Interviewer: What are the target and the starting antibody?

Designer: The target is a nucleoid-associated protein from Planctomycetaceae. Residues are numbered sequentially along each chain.

Target sequence: MFGQMAGLAANLWSMRSQMGEMAAKFQRLQTDLANLRFSATSGPVQVEVNGLLHMTNCEVQPGYREVDIARCTIEATNEAMKQAQAAAAKETQSALGDLSMLQGLLGGKLPSP

Starting VH and VL: VH: EVQLLESGPGLVKPSQTLSLTCTVSGGSVDDYRFRWSWIRQHPGKGLEWIGYIDFNGVTKYNPSLKSRVAMSVDTSKNQFSLTLSSVTAADTAVYYCARINQRLPGMDIWGQGTLVTVSS VL: DIQMTQSPSSLSASVGDRVTIACRASQSIINSLNWYQQKPGKAPKLLIYAASKLHSGVPSRFSGSGSGTDFTLTISSVRPEDFATYFCQQSGGFTITFGQGTKVDIK

In silico complex, binder last:
Amino acid sequence: MFGQMAGLAANLWSMRSQMGEMAAKFQRLQTDLANLRFSATSGPVQVEVNGLLHMTNCEVQPGYREVDIARCTIEATNEAMKQAQAAAAKETQSALGDLSMLQGLLGGKLPSP
Amino acid sequence: EVQLLESGPGLVKPSQTLSLTCTVSGGSVDDYRFRWSWIRQHPGKGLEWIGYIDFNGVTKYNPSLKSRVAMSVDTSKNQFSLTLSSVTAADTAVYYCARINQRLPGMDIWGQGTLVTVSS
Amino acid sequence: DIQMTQSPSSLSASVGDRVTIACRASQSIINSLNWYQQKPGKAPKLLIYAASKLHSGVPSRFSGSGSGTDFTLTISSVRPEDFATYFCQQSGGFTITFGQGTKVDIK
Repeated sequence: MFGQMAGLAANLWSMRSQMGEMAAKFQRLQTDLANLRFSATSGPVQVEVNGLLHMTNCEVQPGYREVDIARCTIEATNEAMKQAQAAAAKETQSALGDLSMLQGLLGGKLPSP
Repeated sequence: EVQLLESGPGLVKPSQTLSLTCTVSGGSVDDYRFRWSWIRQHPGKGLEWIGYIDFNGVTKYNPSLKSRVAMSVDTSKNQFSLTLSSVTAADTAVYYCARINQRLPGMDIWGQGTLVTVSS
Repeated sequence: DIQMTQSPSSLSASVGDRVTIACRASQSIINSLNWYQQKPGKAPKLLIYAASKLHSGVPSRFSGSGSGTDFTLTISSVRPEDFATYFCQQSGGFTITFGQGTKVDIK
């Protein structure tokens, strides 16, 4: 009975520590994604997004019609977001490379990359 | 280890085009985590950013040079390049290439620099 | 375009002195500020990024502080190898701008 209580306490302490490490890794992943930049150009429009899919810059060169600018903005934005999504998937998969905590939470069942 | 090395002619005549190449070893110019930059330093002066190019070939340039500058990336040779057209003596400087590490962010690796003199 | 102004342009210090270098941005760059060290005939070397974070291999006597428009590089106790020119650099706008540099000389 006394040894069972000590063993349970040690297990609960280990779970809290592992969850703390996972939270720290998730924060690092979010920071890394926020710092990444992905750019695309369509006609006069250049768009920049980050790895969290937030638009961080848009530049438009003069001398084009408004309807062409609107189309080029859609094209450049979608291309930049496609690049960002692909990179975010790679960064997330790399961050999950230490699977010991996630395997413990999922009972050893991990999603395919 | 990643290293950068500038190459190109050390002497260019006024009104001609200055061309420089940066060769990257130990890494890839096709890496989305990095951008590739040129910086110059006039004799006895500070640093002036020229521009950068990303892995997709998308560029940003210093507005004061934009009309004369072009940059490109060659993934097959693992190089990125700079051209500066219509040069004058005011373009005499040491030219550096550098890697921008987006995760910092910062220019964490620099080439040794190459002196380009514009003279008749 | 964001202008970066360093002060002083030069200073003299003895080994062991505390050295501070200021850098001011013409508009807020939050923490998008780096510090570089350059010795004569050498390329610049990254010291501090994100205003206050020490780059790998940089001695702990170097520190950076500030946010918004006003930033400081501090060398807590200057060593002989620290006599060099120091540059701040911003990337908070669409372009990159360097300060004009601060030369730190031996007294």

Structures and outcomes here are all computed, not measured: they are what a structure prediction model expects, and real binding may differ.

Interviewer: Take Y32K/V58M first. Y32 is in CDR-H1 and V58 in CDR-H2, both VH. How does the mutant compare with the template, meaning the best design so far?

Designer: Y32K/V58M is predicted to diminish binding sharply, so the template stays. In the template, VH Y32 lies against target L36, F38 and A87 and hydrogen-bonds to E91, while V58 covers S39 and Q46. The model can't settle how the mutant sits, so its new contacts are unreadable. A likely factor is that lysine gives up the aromatic ring that suits L36 and F38, though V58M may share the blame.

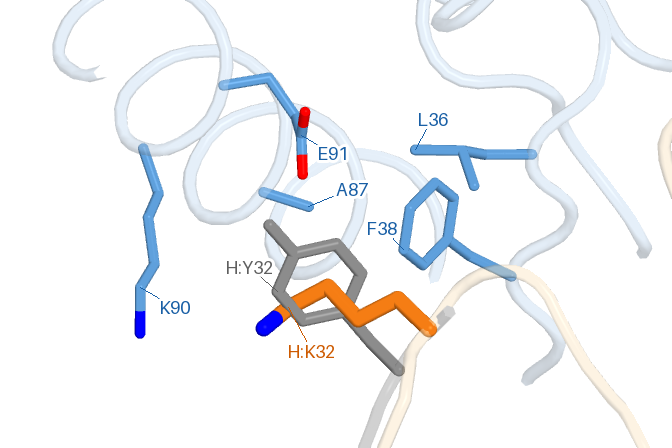
VH Y32K near target L36, F38, A87, K90 and E91, with the old side chain gray, the new one orange and the target blue. The close-ups each come from a single predicted structure, whose polar contacts are dashed; the discussion ignores those that don't recur across predictions.

Interviewer: Next is VH R33I/V58I, again one change in CDR-H1 and one in CDR-H2.

Designer: R33I/V58I is superior by the score and becomes the template. I33 makes only the same slight contact with target L36 and E91 that R33 made. I58 still covers S39 and Q46, and its larger hydrophobic side chain may fill that patch better. Elsewhere, VH R103 no longer packs against D32. The two changes came together, so neither earns sole credit.

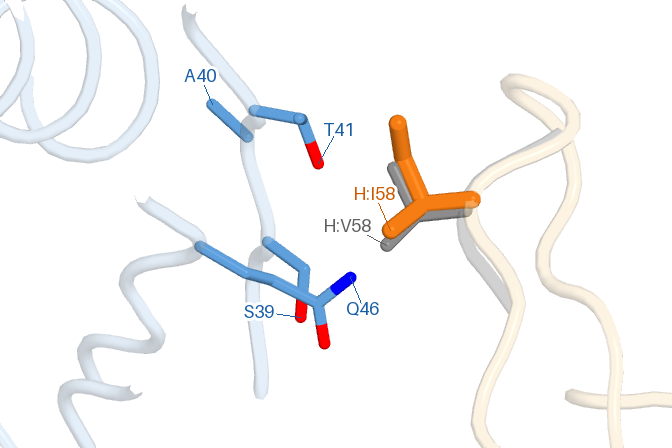
VH V58I beside target S39, A40, T41 and Q46.

Interviewer: Now two neighbors in CDR-H3: VH Q102Y/R103F.

Designer: Q102Y/R103F is strongly disfavored by the calculation, and the template is kept. There, the Q102 side chain hydrogen-bonds to the backbone of target R37 and rests on L36 and R37, while R103 forms salt bridges with D32 and E91. The mutant has no reliable placement. Phenylalanine has no charge to offer those two acids, which probably hurts, but the pair can't be separated.

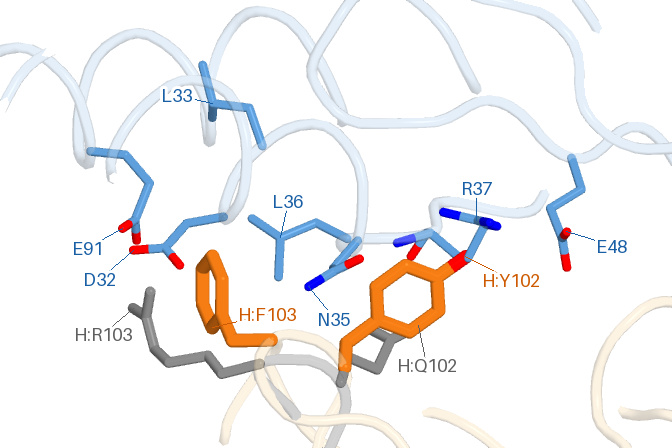
VH Q102Y and R103F laid onto the earlier design's pose, near target D32, L33, N35, L36, R37, E48 and E91.

Interviewer: What about VH N101L/P105Q, also in CDR-H3?

Designer: Predicted affinity is essentially unchanged for N101L/P105Q, so the template stays. Residue 101 has no lasting target contact either way. P105 only grazes target N35, whereas the Q105 side chain hydrogen-bonds to N35's backbone. R103 regains its packing on D32 but loses its salt bridge with E91, and Y32 comes away from L36. The gains and losses may simply cancel.

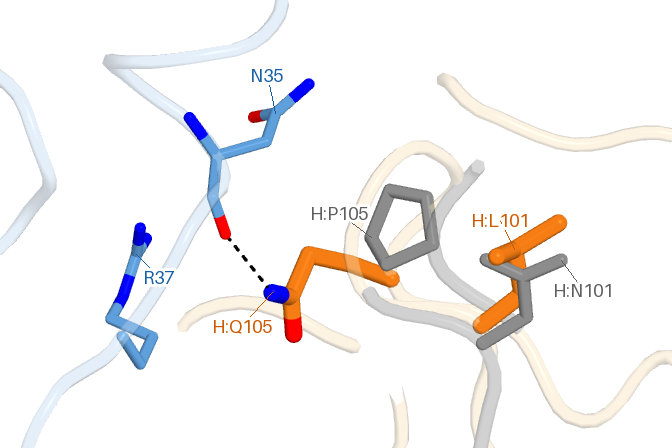
VH N101L and P105Q near target N35 and R37.

Interviewer: Back to CDR-H2, with VH I58K/K60W.

Designer: I58K/K60W is predicted to weaken binding greatly, and is dropped. In the template, I58 packs against target S39 and Q46, and K60 hydrogen-bonds to Q46 and pairs with the acid E59. The model finds no dependable pose for the mutant. The swap puts a charge where a hydrophobic side chain sat and removes one that had an acidic partner, a plausible double cost.

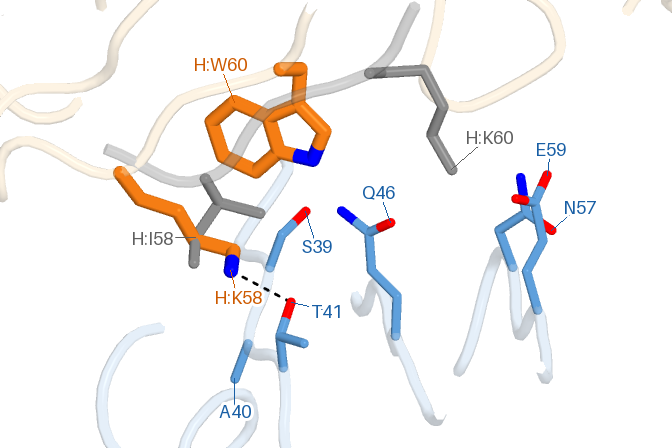
VH I58K and K60W around target S39, A40, T41, Q46, N57 and E59.

Interviewer: And VH Y32R/I58V, which puts arginine in CDR-H1 and returns 58 to valine?

Designer: Y32R/I58V is inferior by a wide margin, so Y32 and I58 remain in the template. Y32 was packing on target L36, F38 and A87 and hydrogen-bonding to E91; the mutant's own contacts can't be read with confidence. Arginine could in principle pair with E91, yet, like lysine, it lacks the neutral aromatic face for the hydrophobic residues. That is an inference, since I58V changes too.

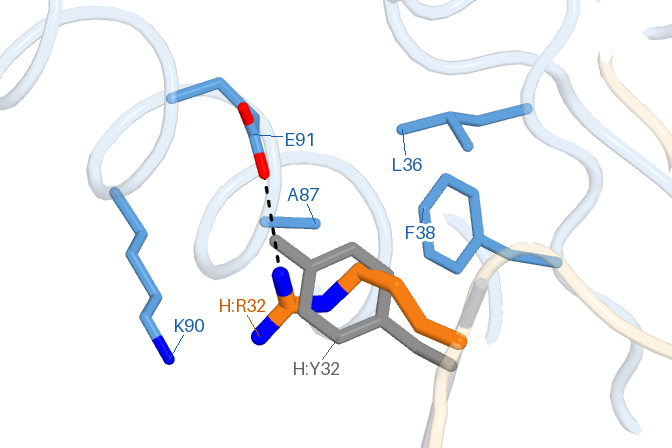
VH Y32R near target L36, F38, A87, K90 and E91.

Interviewer: How does VH F55S/N56H do, at two adjacent CDR-H2 positions?

Designer: F55S/N56H leaves predicted affinity about level, and the template stands. F55 has only a glancing contact with target Q83, and S55 has none to speak of. N56 hydrogen-bonds to Q83, while H56 packs against it instead. One modest contact replaces another, which may be why little moves.

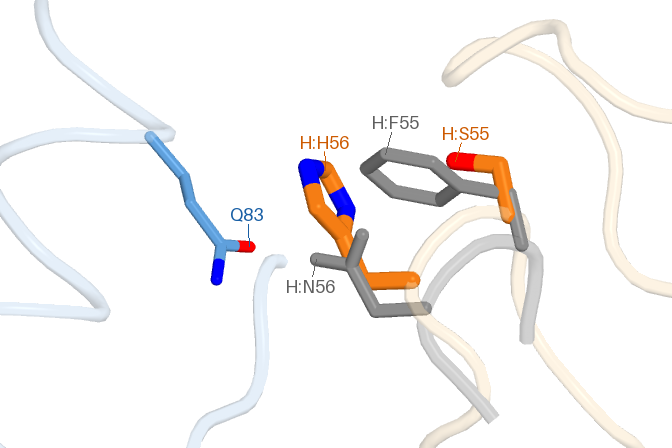
VH F55S and N56H near target Q83.

Interviewer: Now a triple: VH I33L/N101L/P105Q. It adds a CDR-H1 change to the CDR-H3 pair we discussed.

Designer: I33L/N101L/P105Q is predicted to boost binding, and all three changes enter the template. The pair alone was neutral on this same template, so including I33L makes the difference, although L33 touches target L36 and E91 as lightly as I33 did. Q105 hydrogen-bonds to N35's backbone and packs on N35, Y32 now reaches K90, and R103 packs on D32. The T59 backbone loses its hydrogen bond to Q46. The contacts don't show why leucine helps.

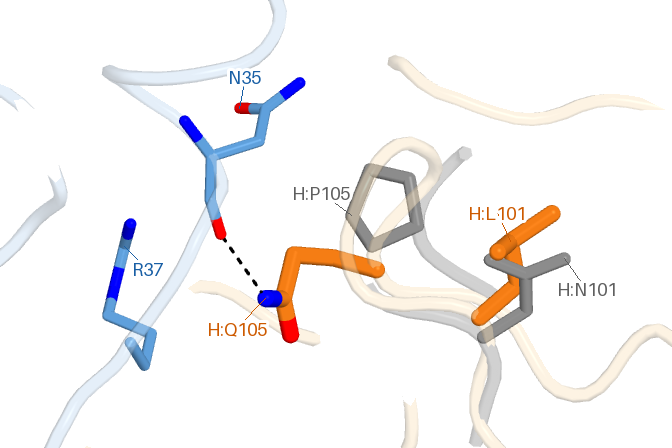
VH N101L and P105Q, from the triple mutant, near target N35 and R37.

Interviewer: Then VH L33I/T59L, which returns 33 to isoleucine and changes CDR-H2 as well?

Designer: L33I/T59L is strongly disfavored by the calculation, so L33 and T59 stay. I33 keeps its slight touch on target L36 but not on E91. The L59 backbone actually gains a hydrogen bond to Q46. Such small shifts don't account for so large a drop, and the blame can't be assigned to either change.

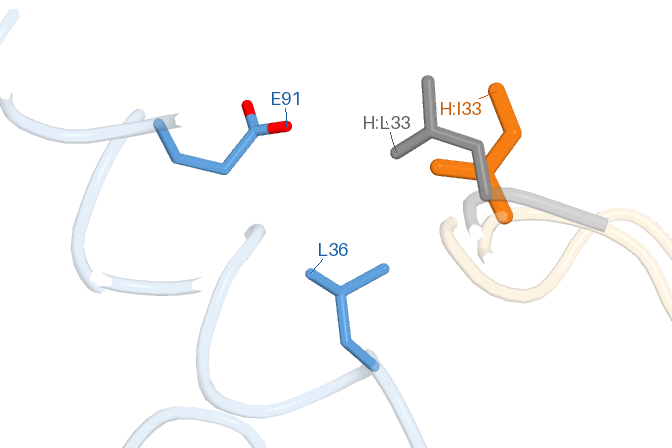
VH L33I near target L36 and E91.

Interviewer: One change in each chain now: VH L104I in CDR-H3 and VL F94Q in CDR-L3.

Designer: With L104I/F94Q, predicted affinity increases, and both changes join the template. VL F94 packs on target N57; Q94 keeps that packing and adds a hydrogen bond to N57. A polar side chain facing a polar residue is a reasonable explanation. VH I104 gains only a faint contact with N35, and its share is unknown.

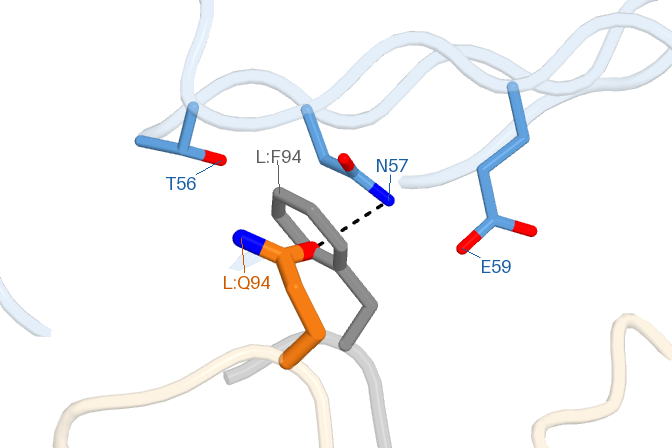
VL F94Q near target T56, N57 and E59.

Interviewer: What happens with VH R35G/D54M/I58N, spanning CDR-H1 and CDR-H2?

Designer: R35G/D54M/I58N is predicted to weaken binding severely, and the template holds. R35 packs on target R37 and forms a salt bridge with E48; G35 does neither. N58 hydrogen-bonds to S39 but no longer packs on Q46, and residue 54 is marginal throughout. New contacts arise too: F55 packs on F38, N56 bonds to S39's backbone, and K60 pairs with E48 instead of E59. They evidently don't compensate, perhaps because the charge at 35 is gone.

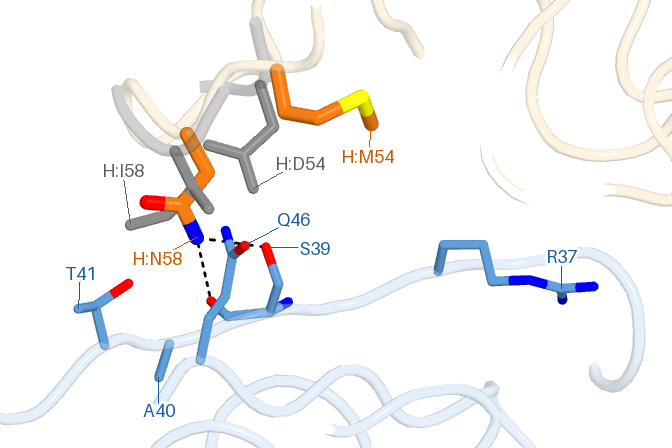
VH D54M and I58N near target R37, S39, A40, T41 and Q46.

Interviewer: And VH T59S/I104P, in CDR-H2 and CDR-H3?

Designer: T59S/I104P is far inferior by the score, so neither change is kept. S59 grazes target Q46 just as T59 did. In CDR-H3, P104 loses the faint touch on N35, Q102 no longer packs on L36, and R103's backbone loses its hydrogen bond to N35. Proline is rigid and may disturb the loop, although T59S isn't ruled out.

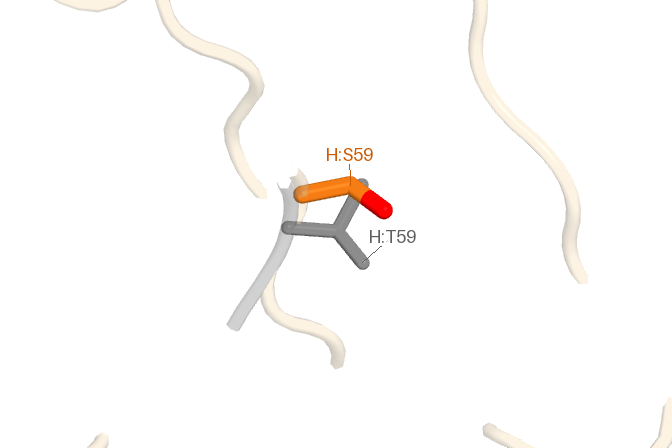
VH T59S, with no target residue close enough to be drawn.

Interviewer: Consider VH R35K/Q102M, where lysine keeps the positive charge in CDR-H1 and methionine enters CDR-H3.

Designer: R35K/Q102M is predicted to diminish binding heavily, and the template remains. K35 keeps the salt bridge with target E48 but loses the packing on R37. M102 still packs on L36 and R37, yet can't make Q102's side-chain hydrogen bond to R37's backbone. Either loss could matter; the mutant doesn't say which.

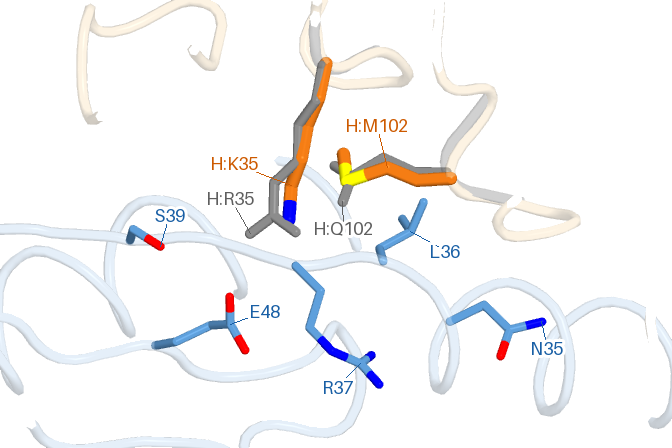
VH R35K and Q102M near target N35, L36, R37, S39 and E48.

Interviewer: Another triple: VH D54S/I58D/L101I, two changes in CDR-H2 and one in CDR-H3.

Designer: Predicted affinity decreases steeply for D54S/I58D/L101I, so the template is unchanged. D58 makes hydrogen bonds to target S39, T41, Q46 and the backbone of A40, more than I58 ever did. Residues 54 and 101 contact the target about as little as before, while R35 loses its packing on R37. The added hydrogen bonds may not repay the cost of burying a charge in place of a hydrophobic side chain.

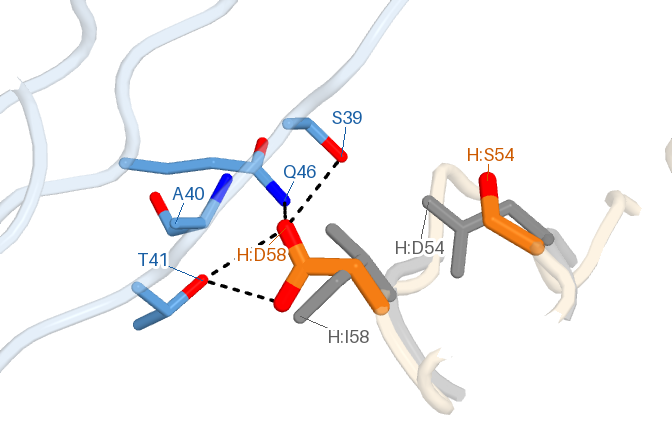
VH D54S and I58D near target S39, A40, T41 and Q46.

Interviewer: And VH Y52L/F55K, both in CDR-H2?

Designer: Y52L/F55K is favored by the calculation and becomes the template. Oddly, both positions lose their slight contacts, Y52 with target E48 and F55 with Q83. Elsewhere, K60 pairs with E48 instead of E59, T59's backbone hydrogen-bonds to Q46, and VL Q94 adds a side-chain hydrogen bond to T56's backbone. The contacts don't reveal how the two changes bring this about.

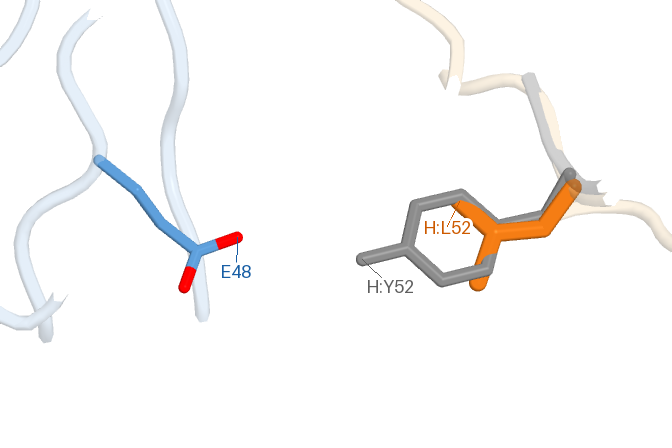
VH Y52L near target E48.

Interviewer: Which design stands best overall?

Designer: That last mutant, predicted to be far stronger than the start. It carries VH R33L/Y52L/F55K/V58I/N101L/L104I/P105Q and VL F94Q.

Best VH and VL: VH: EVQLLESGPGLVKPSQTLSLTCTVSGGSVDDYLFRWSWIRQHPGKGLEWIGLIDKNGITKYNPSLKSRVAMSVDTSKNQFSLTLSSVTAADTAVYYCARILQRIQGMDIWGQGTLVTVSS VL: DIQMTQSPSSLSASVGDRVTIACRASQSIINSLNWYQQKPGKAPKLLIYAASKLHSGVPSRFSGSGSGTDFTLTISSVRPEDFATYFCQQSGGQTITFGQGTKVDIK

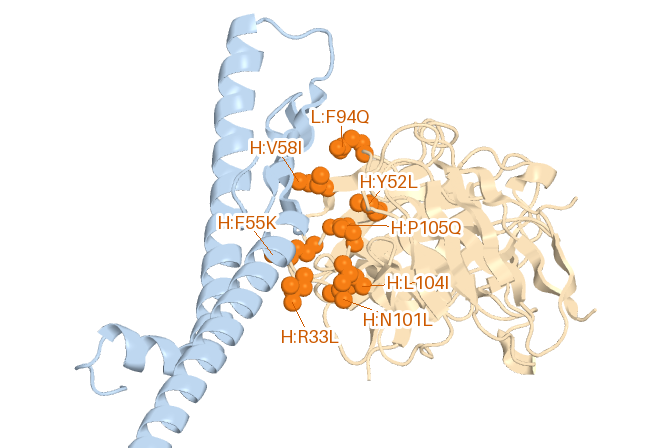
The whole final complex, target pale blue and binder pale orange, with side chains that differ from the start as orange spheres.

Interviewer: So what does this target want from a binder?

Designer: The predictions favor an aromatic residue at VH 32, against target L36, F38, A87 and K90, with a hydrogen bond to E91; both mutants with a basic residue there do badly. At VH 58 they favor a hydrophobic side chain, isoleucine so far, over S39, A40, T41 and Q46. Lysine, asparagine and aspartate all appear in poor mutants, even when they add hydrogen bonds, though always alongside other changes.

Positive charge seems useful at three VH positions: R35 for E48, R103 for D32 and E91, and K60 for E48 or E59. At 35, arginine looks preferable to lysine, with the doubt that Q102M came along. Q102 and Q105 offer side-chain hydrogen bonds to the backbones of R37 and N35, and VL Q94 suits T56 and N57.

VH 55 and 56 look more tolerant, and leucine at 33 seems helpful for reasons the contacts don't show. The predictions advise against losing the aromatic at 32, putting polar or charged groups at 58, or stripping charge from 35 and 103. Proline at 104 is also suspect, but not proven to be the culprit.